Designing a nanobody against putative defensin-like protein 187

Target, putative defensin-like protein 187 from Brassicaceae: MKNSSIMFVLIVVFLISSSENQKMVGEAKQCKTGWACFGEDACKEKCMAKYKGVGTVTYFPFPPETIIIYCECLYDC

Starting nanobody, numbered sequentially along the chain: QVQLVESGGGSAQPGGSLRLSCAVSGSNFYVVALGWFRQAPGKQRELVARIFEPGGTINYADSVKGRFTISRDNGWNTVYLQSNSLKPEDSAVYYCNVNVINHEKKKLLTYWGQGTQVTVSS

Backbone model:
């Protein structure tokens, strides 16, 4: 994708997220990784920079002291 | 699986020091908390110290503040407890505790070491 590399990446990332439970024949495999983070912006930024993937956050209660913000990074592997 | 190997326990005199180590091995997990608990005979297991991610926030039990220091290496493969100014009431089995999120299951899991005895003579 020439002048629309950013837009293409966003579209591909969205499609991968929408079909994460579906195995697409002839496409790259979908992998998951993750880490604790400070928020959604940090999650998306690191996932794109390291893996060119889609970052989403999940909140895990860790009682009694804290809530862990977990970045799930989906990417082609 | 996450595997935990504790070391550094043993005997000390009052006022002495011990350094506990816990090596964490395995893959496919993100470590979100590392810490130490202890249990003396006839007592409930209690938190000693714990480090959380992100940010590295540390919690200590009041009974060890100023005497014990928890730390970890940059790779989160090893957690340490530097135990100074030891007292007889610090005698207990010390357990390494690790909390992880499994990448595939997206689930918070808890692992315990087998325990290492710390004995401070009275």
């Amino acid at each position: 994708m020439k002048n629309s590399s950013i837009m293409f990446v966003l579209i591909v990332v969205f499609l991968i997220s929408s079909s994460e439970n579906q195995k697409m024949v002839g496409e790259a495999k979908q992998c998951k990784t993750g880490w604790a983070c400070f928020g959604e912006d940090a999650c998306k930024e690191k996932c794109m920079a390291k893996y060119k993937g889609v970052g989403t956050v999940t909140y895990f209660p860790f009682p009694p002291e804290t809530i862990i913000i977990y970045c799930e990074c989906l990417y082609d592997c | 699986q996450v595997q935990l190997v504790e070391s550094g326990g043993g005997s000390a005199q009052p006022g002495g020091s011990l350094r506990l180590s816990c090596a964490v091995s395995g893959s496919n997990f993100y470590v979100v908390a590392l810490g130490w608990f202890r249990q003396a005979p006839g007592k409930q297991r209690e938190l000693v110290a714990r480090i959380f991610e992100p940010g590295g926030t540390i919690n200590y039990a009041d009974s060890v503040k100023g005497r014990f220091t928890i730390s970890r290496d940059n790779g989160w493969n090893t957690v340490y407890l530097q135990s100074n100014s030891l007292k007889p009431e610090d005698s207990a089995v010390y357990y390494c505790n690790v909390n992880v999120i499994n990448h595939e299951k997206k689930k918070l899991l808890t692992y315990w070491g087998q325990g290492t005895q710390v004995t401070v003579s009275s």

All structures and binding changes here are computed predictions, not experimental observations.

Q: What do F52R in CDR2 and H103I and K107V in CDR3 do to the starting design?

A: The predicted effect is strongly positive, and this becomes the working design. Arg52 keeps contact with the target's Phe62 but gives up Glu65 and Thr66. Ile103 rests against target Lys32 and Thr33, whereas histidine touched Thr33 and Gly34 and hydrogen-bonded to Tyr70. Residue 107 only grazes target Phe60 either way. These contacts do not explain so large a gain.

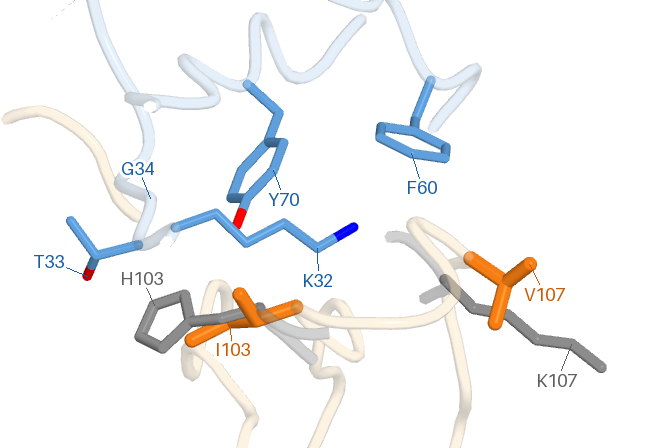
H103I and K107V near target Lys32, Thr33, Gly34, Phe60 and Tyr70, with old side chains gray, new ones orange and target residues blue. Only one of the repeated predictions is pictured each time, with dashes for its possible hydrogen bonds; only those that persist from model to model count as bonds in the text.

Q: How do I103R and V107K, both in CDR3, compare?

A: The pair is expected to hurt and is dropped. Arg103 trades isoleucine's packing against target Lys32 and Thr33 for a hydrogen bond to the Gly34 backbone. Lys107, like valine, hardly reaches target Phe60. Lost packing or added positive charge could be responsible.

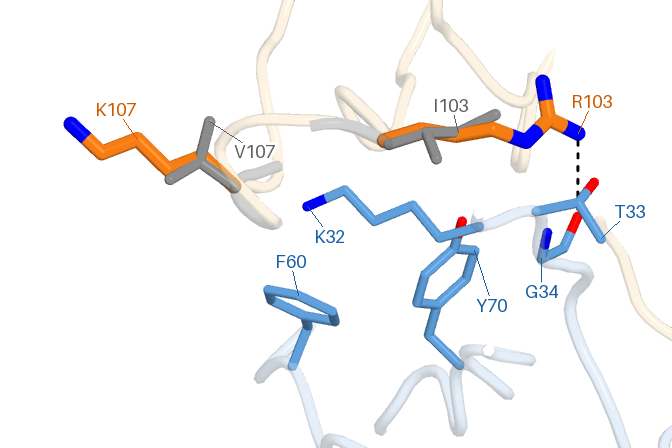
I103R and V107K with target Lys32, Thr33, Gly34, Phe60 and Tyr70.

Q: What if I103R comes with R52F and P54L in CDR2?

A: Predicted affinity rises, and all three mutations join the working design. Phe52 extends from target Phe62 to Thr66 and Ile68, although the binder's Ala33 loses its packing against Phe62. Leu54 covers target Ala36, Cys37 and Phe38, as proline did. Arg103 now lies against target Thr33 and hydrogen-bonds to it and to the Gly34 backbone. Better nonpolar coverage and polar anchoring may both contribute.

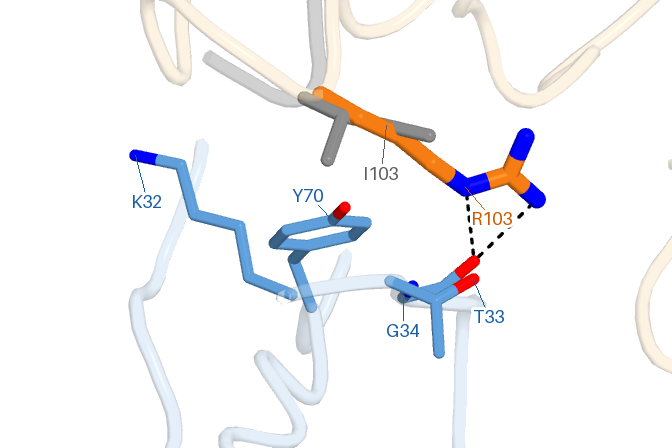
I103R with target Lys32, Thr33, Gly34 and Tyr70.

Q: What follows from V32L in CDR1, N59R in CDR2 and E104W in CDR3?

A: This is expected to be a much weaker binder and is set aside. Leu32 reaches target Phe62 as well as Ile68, and Arg59 moves into contact with target Glu65. Trp104 leans on target Lys32, replacing a backbone hydrogen bond, while the binder's Phe52 leaves Thr66. The larger side chains may disturb the fit despite their new contacts.

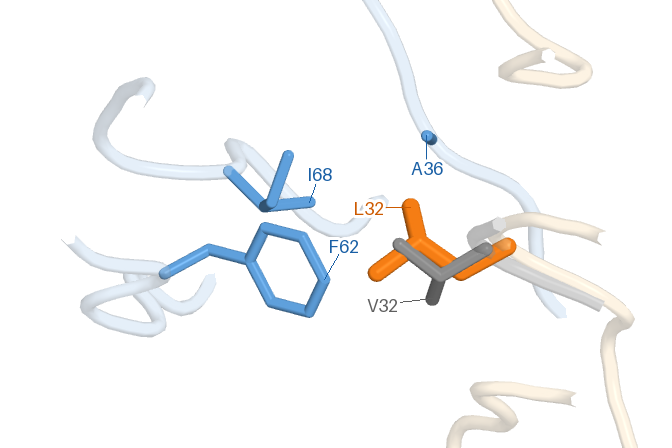
V32L with target Ala36, Phe62 and Ile68.

Q: How does CDR3 respond to N99H and L108I?

A: Predicted affinity falls sharply, so neither stays. His99 still meets target Phe62, and Ile108 still meets Phe60 and Phe62. Elsewhere, the binder's Arg50 loses Phe62, Phe52 loses Thr66, and Arg103 switches a hydrogen bond from target Thr33 to Tyr70. Changes in shape here seem to shift neighboring loops.

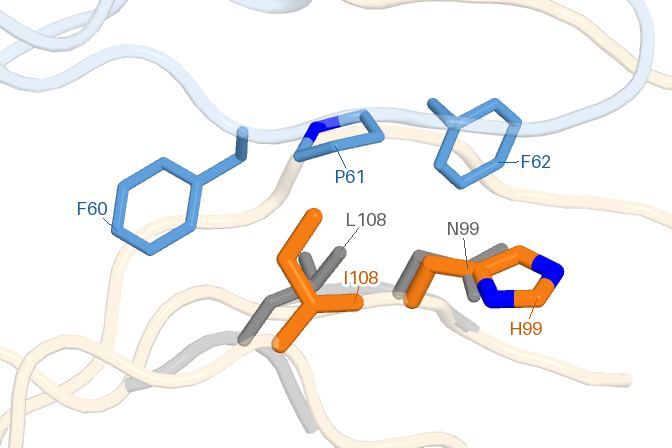
L108I and N99H with target Phe60, Pro61 and Phe62.

Q: And if L108I is paired with L54V in CDR2?

A: The predicted effect is strongly negative, and the pair is discarded. Val54 retains target Ala36, Cys37 and Phe38, and Ile108 adds Ile68. However, the binder's Arg103 again leaves Thr33 for Tyr70, and Glu104 loses its backbone bond to Lys32. Both steps with L108I show this arginine switch, so branching near the backbone at 108 may reposition CDR3.

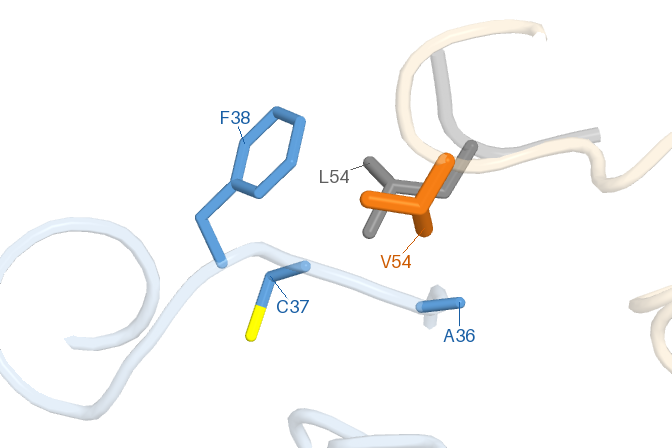
L54V with target Ala36, Cys37 and Phe38.

Q: What about Y30P in CDR1, L54Q in CDR2 and I101M in CDR3?

A: The set is predicted to be highly deleterious and is rejected. No reliable binding arrangement emerges, so only the old contacts offer clues. Tyr30 lay against target Trp35, Ala36 and Tyr70 and hydrogen-bonded to the Ala36 backbone, which proline's side chain cannot do. Glutamine makes the Leu54 site polar, and flexible methionine replaces the isoleucine that met target Phe60 and Tyr70.

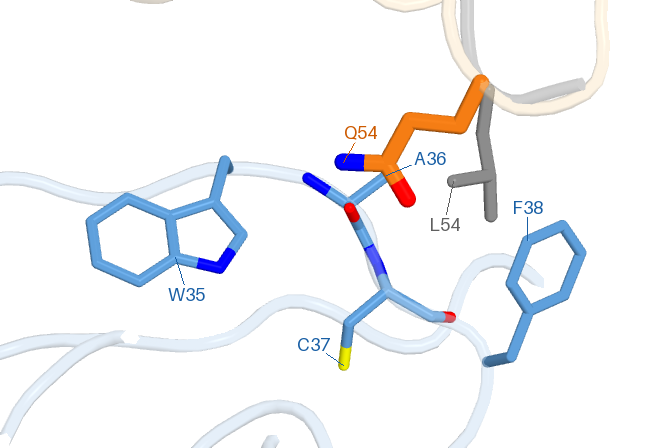
L54Q, laid onto the earlier design's pose, with target Trp35, Ala36, Cys37 and Phe38.

Q: How does the design fare with A33I in CDR1, L54V and I101W?

A: Predicted affinity drops steeply, and the working design stands. The variant cannot be placed on the target with confidence. Tryptophan may be too bulky where Ile101 met target Phe60 and Tyr70, but enlarging Ala33 beside target Phe62 or shortening Leu54 could also matter.

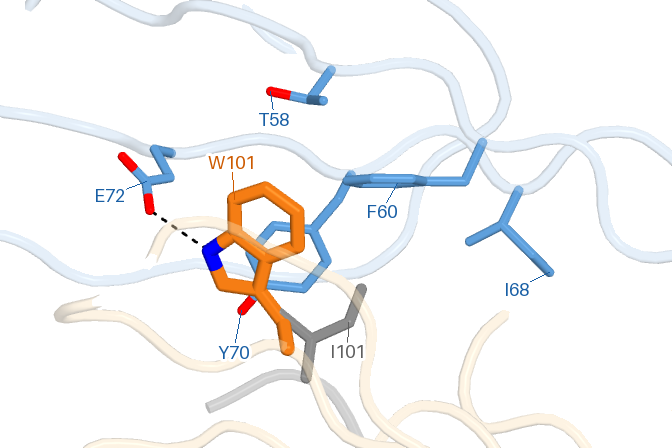
I101W with target Thr58, Phe60, Ile68, Tyr70 and Glu72.

Q: What happens with R50K in CDR2 plus R103K and L108S in CDR3?

A: They are expected to hurt badly and are not kept. Lys50 holds neither arginine's contact with target Phe62 nor its salt bridge to Glu65. Lys103 merely brushes target Tyr70, losing the bonds to Thr33 and Gly34. Ser108 hydrogen-bonds to the target's Pro61 backbone but gives up Phe60. Lysine preserves charge, yet may be a poor substitute for arginine's flat, hydrogen-bonding tip.

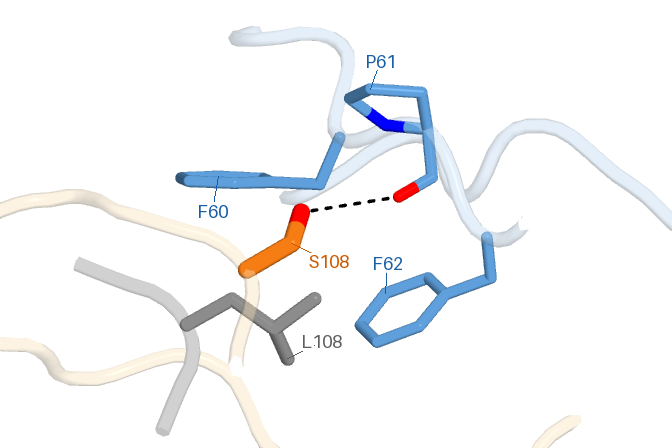
L108S with target Phe60, Pro61 and Phe62.

Q: What is the effect of Y30D in CDR1 with R50Q in CDR2?

A: A far weaker binder is predicted, so both are dropped. Asp30 touches target Gly34 and hydrogen-bonds to Tyr70, but abandons Trp35 and Ala36. Neutral Gln50 loses the salt bridge to target Glu65 and scarcely reaches Phe62. The new polar contact probably cannot repay the lost aromatic packing and charge pairing.

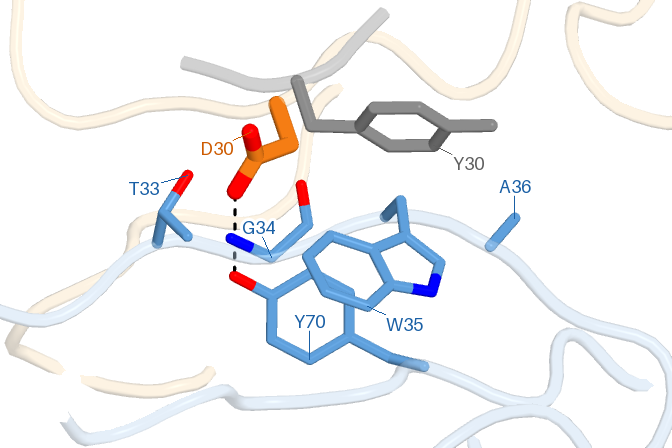
Y30D with target Thr33, Gly34, Trp35, Ala36 and Tyr70.

Q: Where do I101E and R103G in CDR3 lead?

A: The predicted effect is heavily negative, with no dependable model of the complex, and the pair is rejected. Glutamate puts a charge where isoleucine met the rings of target Phe60 and Tyr70, which is likely costly. Glycine removes the side chain that engaged target Thr33 and Gly34.

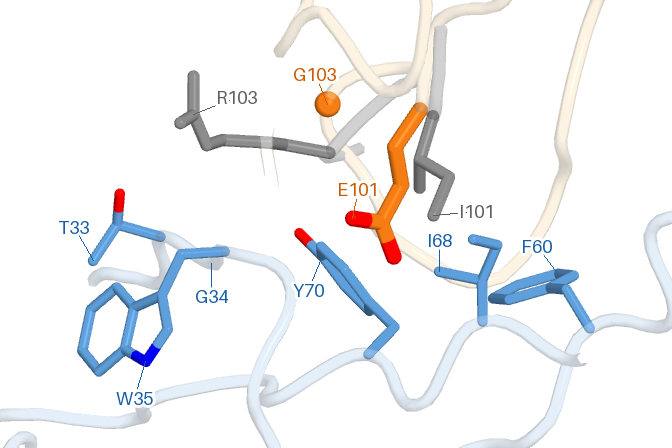
R103G and I101E, laid onto the earlier design's pose, with target Thr33, Gly34, Trp35, Phe60, Ile68 and Tyr70.

Q: What do A33L in CDR1 and L54F in CDR2 bring?

A: Predicted affinity falls, and neither is retained. Leu33 gains firmer contact with target Phe62, and Phe54 covers the same target residues as leucine. Meanwhile the binder's Arg50 loses Phe62, Phe52 loses Thr66, and Tyr30 loses its bond to Ala36. The extra bulk may displace established contacts.

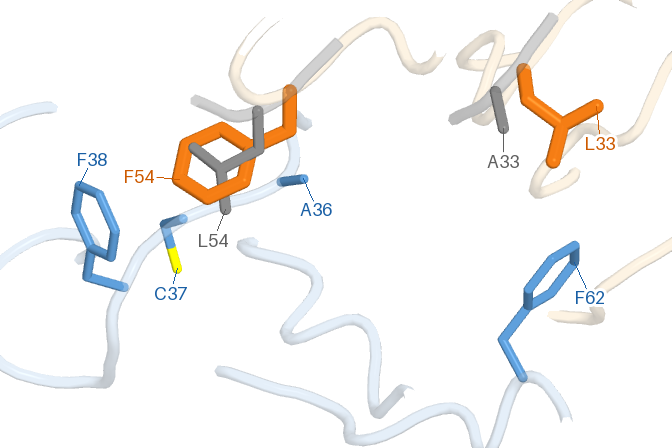
L54F and A33L with target Ala36, Cys37, Phe38 and Phe62.

Q: How do F52P and L54A in CDR2 combine with L108F in CDR3?

A: The combination is predicted to be severely deleterious and is discarded. With no trustworthy complex, the ring added at 108 cannot be judged. Proline and alanine plausibly strip CDR2 of the nonpolar surface that reached target Phe62, Ile68 and Phe38.

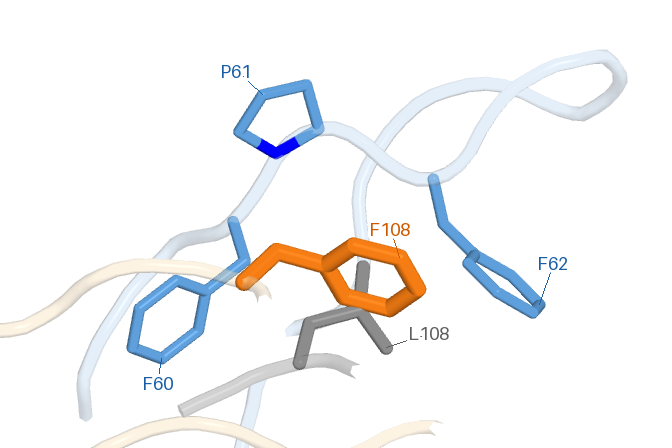
L108F with target Phe60, Pro61 and Phe62.

Q: What comes of L54P in CDR2 with N102D in CDR3?

A: Predicted affinity falls a long way, and the working design is unchanged. Pro54 keeps only target Ala36, and the binder's Tyr30 and Arg103 lose hydrogen bonds. Residue 102 has no persistent contact in either form. Proline reached target Cys37 and Phe38 in the starting design, so its fit appears to depend on its surroundings.

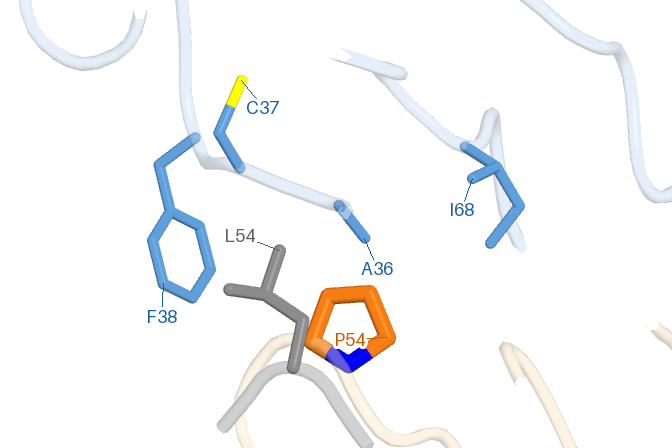
L54P with target Ala36, Cys37, Phe38 and Ile68.

Q: What about leucine in both CDR2 and CDR3, through F52L and I101L?

A: This is expected to hurt considerably and is not adopted. Leu52 keeps target Phe62 but loses Thr66 and Ile68. Leu101 still meets target Phe60 and Tyr70, yet the binder's Lys106 slips off Tyr70 and Leu108 off Phe60. Shape seems to matter here as well as hydrophobicity.

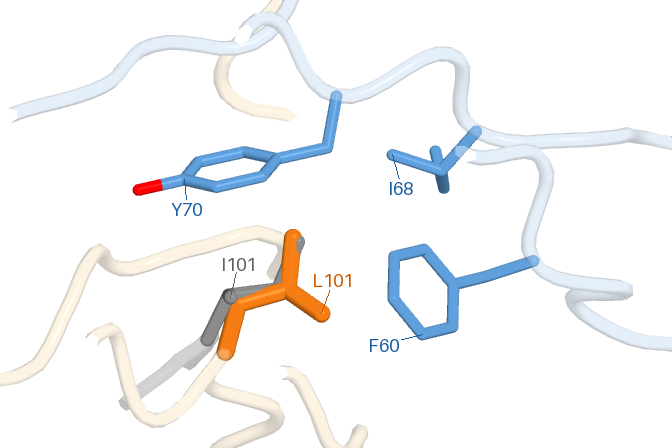
I101L with target Phe60, Ile68 and Tyr70.

Q: What if L108F comes with E53N in CDR2?

A: The pair is predicted to be beneficial and enters the working design. Phe108 meets target Phe60 and Phe62 as leucine did, perhaps gaining from ring-to-ring packing. Asn53 removes a negative charge but, like glutamate, has no lasting target contact. The binder's Tyr30 loses Tyr70 and its bond to Ala36, and Phe52 loses Thr66, so the contacts alone do not explain the gain.

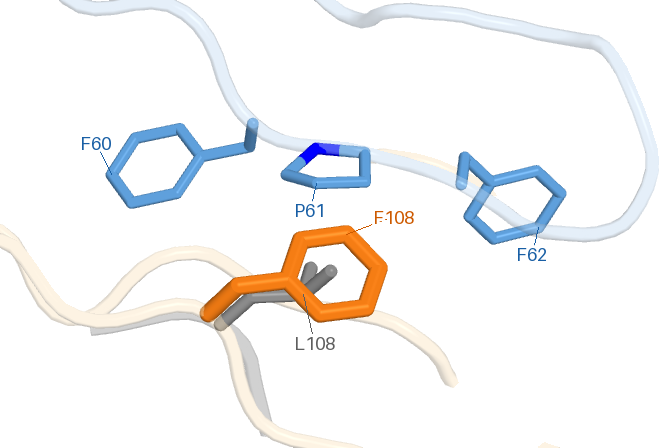
L108F with target Phe60, Pro61 and Phe62.

Q: How does this design take V32L in CDR1 and F52T in CDR2?

A: A much weaker binder is expected, and both are dropped. The variant has no convincing placement on the target. Small, polar threonine removes the ring that met target Phe62, while leucine may crowd the spot where Val32 touched target Ile68.

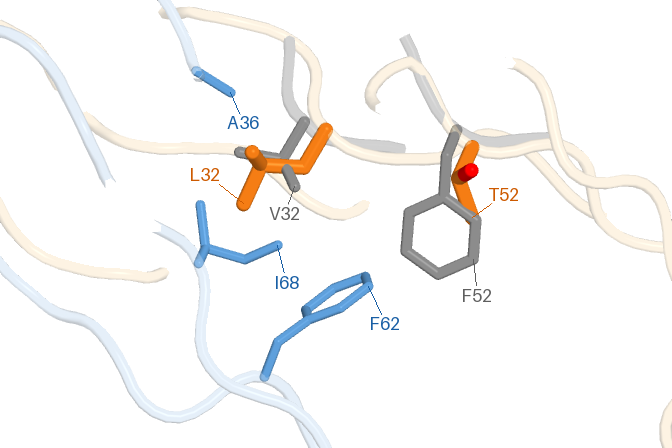
V32L and F52T with target Ala36, Phe62 and Ile68.

Q: What do A33E in CDR1, F52I in CDR2 and F108V in CDR3 do together?

A: The predicted effect is strongly negative, the binding arrangement is uncertain, and none is kept. The binder rings at 52 and 108, which both met target Phe62, give way to smaller branched side chains. Glutamate also brings a charge near that nonpolar surface, a likely further penalty.

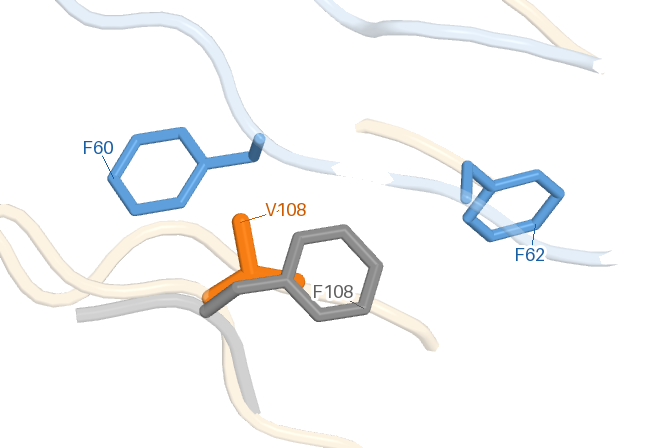
F108V, laid onto the earlier design's pose, with target Phe60 and Phe62.

The best design overall carries E53N, P54L, H103R, K107V and L108F relative to the start. It is predicted to bind far more strongly, with a confidently modelled interface.

Final nanobody: QVQLVESGGGSAQPGGSLRLSCAVSGSNFYVVALGWFRQAPGKQRELVARIFNLGGTINYADSVKGRFTISRDNGWNTVYLQSNSLKPEDSAVYYCNVNVINREKKVFLTYWGQGTQVTVSS

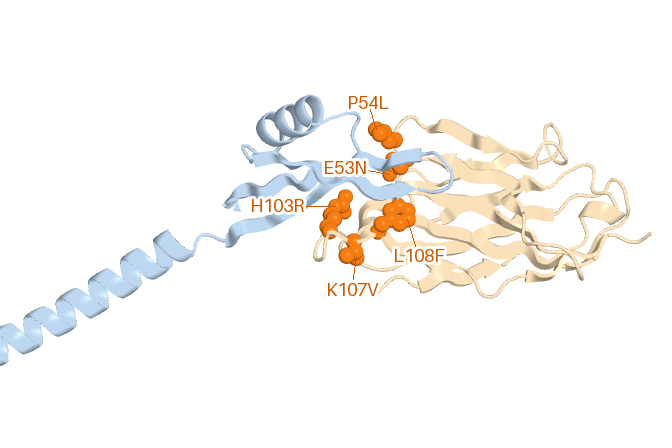
The whole final complex, with the target pale blue, the binder pale orange and side chains that differ from the start as orange spheres.

The predictions favor close nonpolar coverage of the target's strand residues Phe60, Phe62, Ile68 and Tyr70. On the binder, that means phenylalanine at 52 and 108, isoleucine at 101 and valine at 32, with Arg50 and Asn99 also against Phe62. Binder Tyr30 covers target Trp35 and Ala36, and medium-sized Leu54 reaches Ala36 and the loop residues Cys37 and Phe38.

Polar anchors complete the modelled interface. Binder Arg103 hydrogen-bonds to target Thr33 and Gly34, the Glu104 backbone bonds to Lys32, and Lys106 forms a salt bridge with Glu72.

The predictions disfavor designs with added bulk at binder positions 32 and 33, replacements for Arg50, Tyr30 or Ile101, a small or polar residue at 54, or isoleucine, valine or serine at 108. Because mutations always came in groups, these preferences are inferences rather than isolated effects.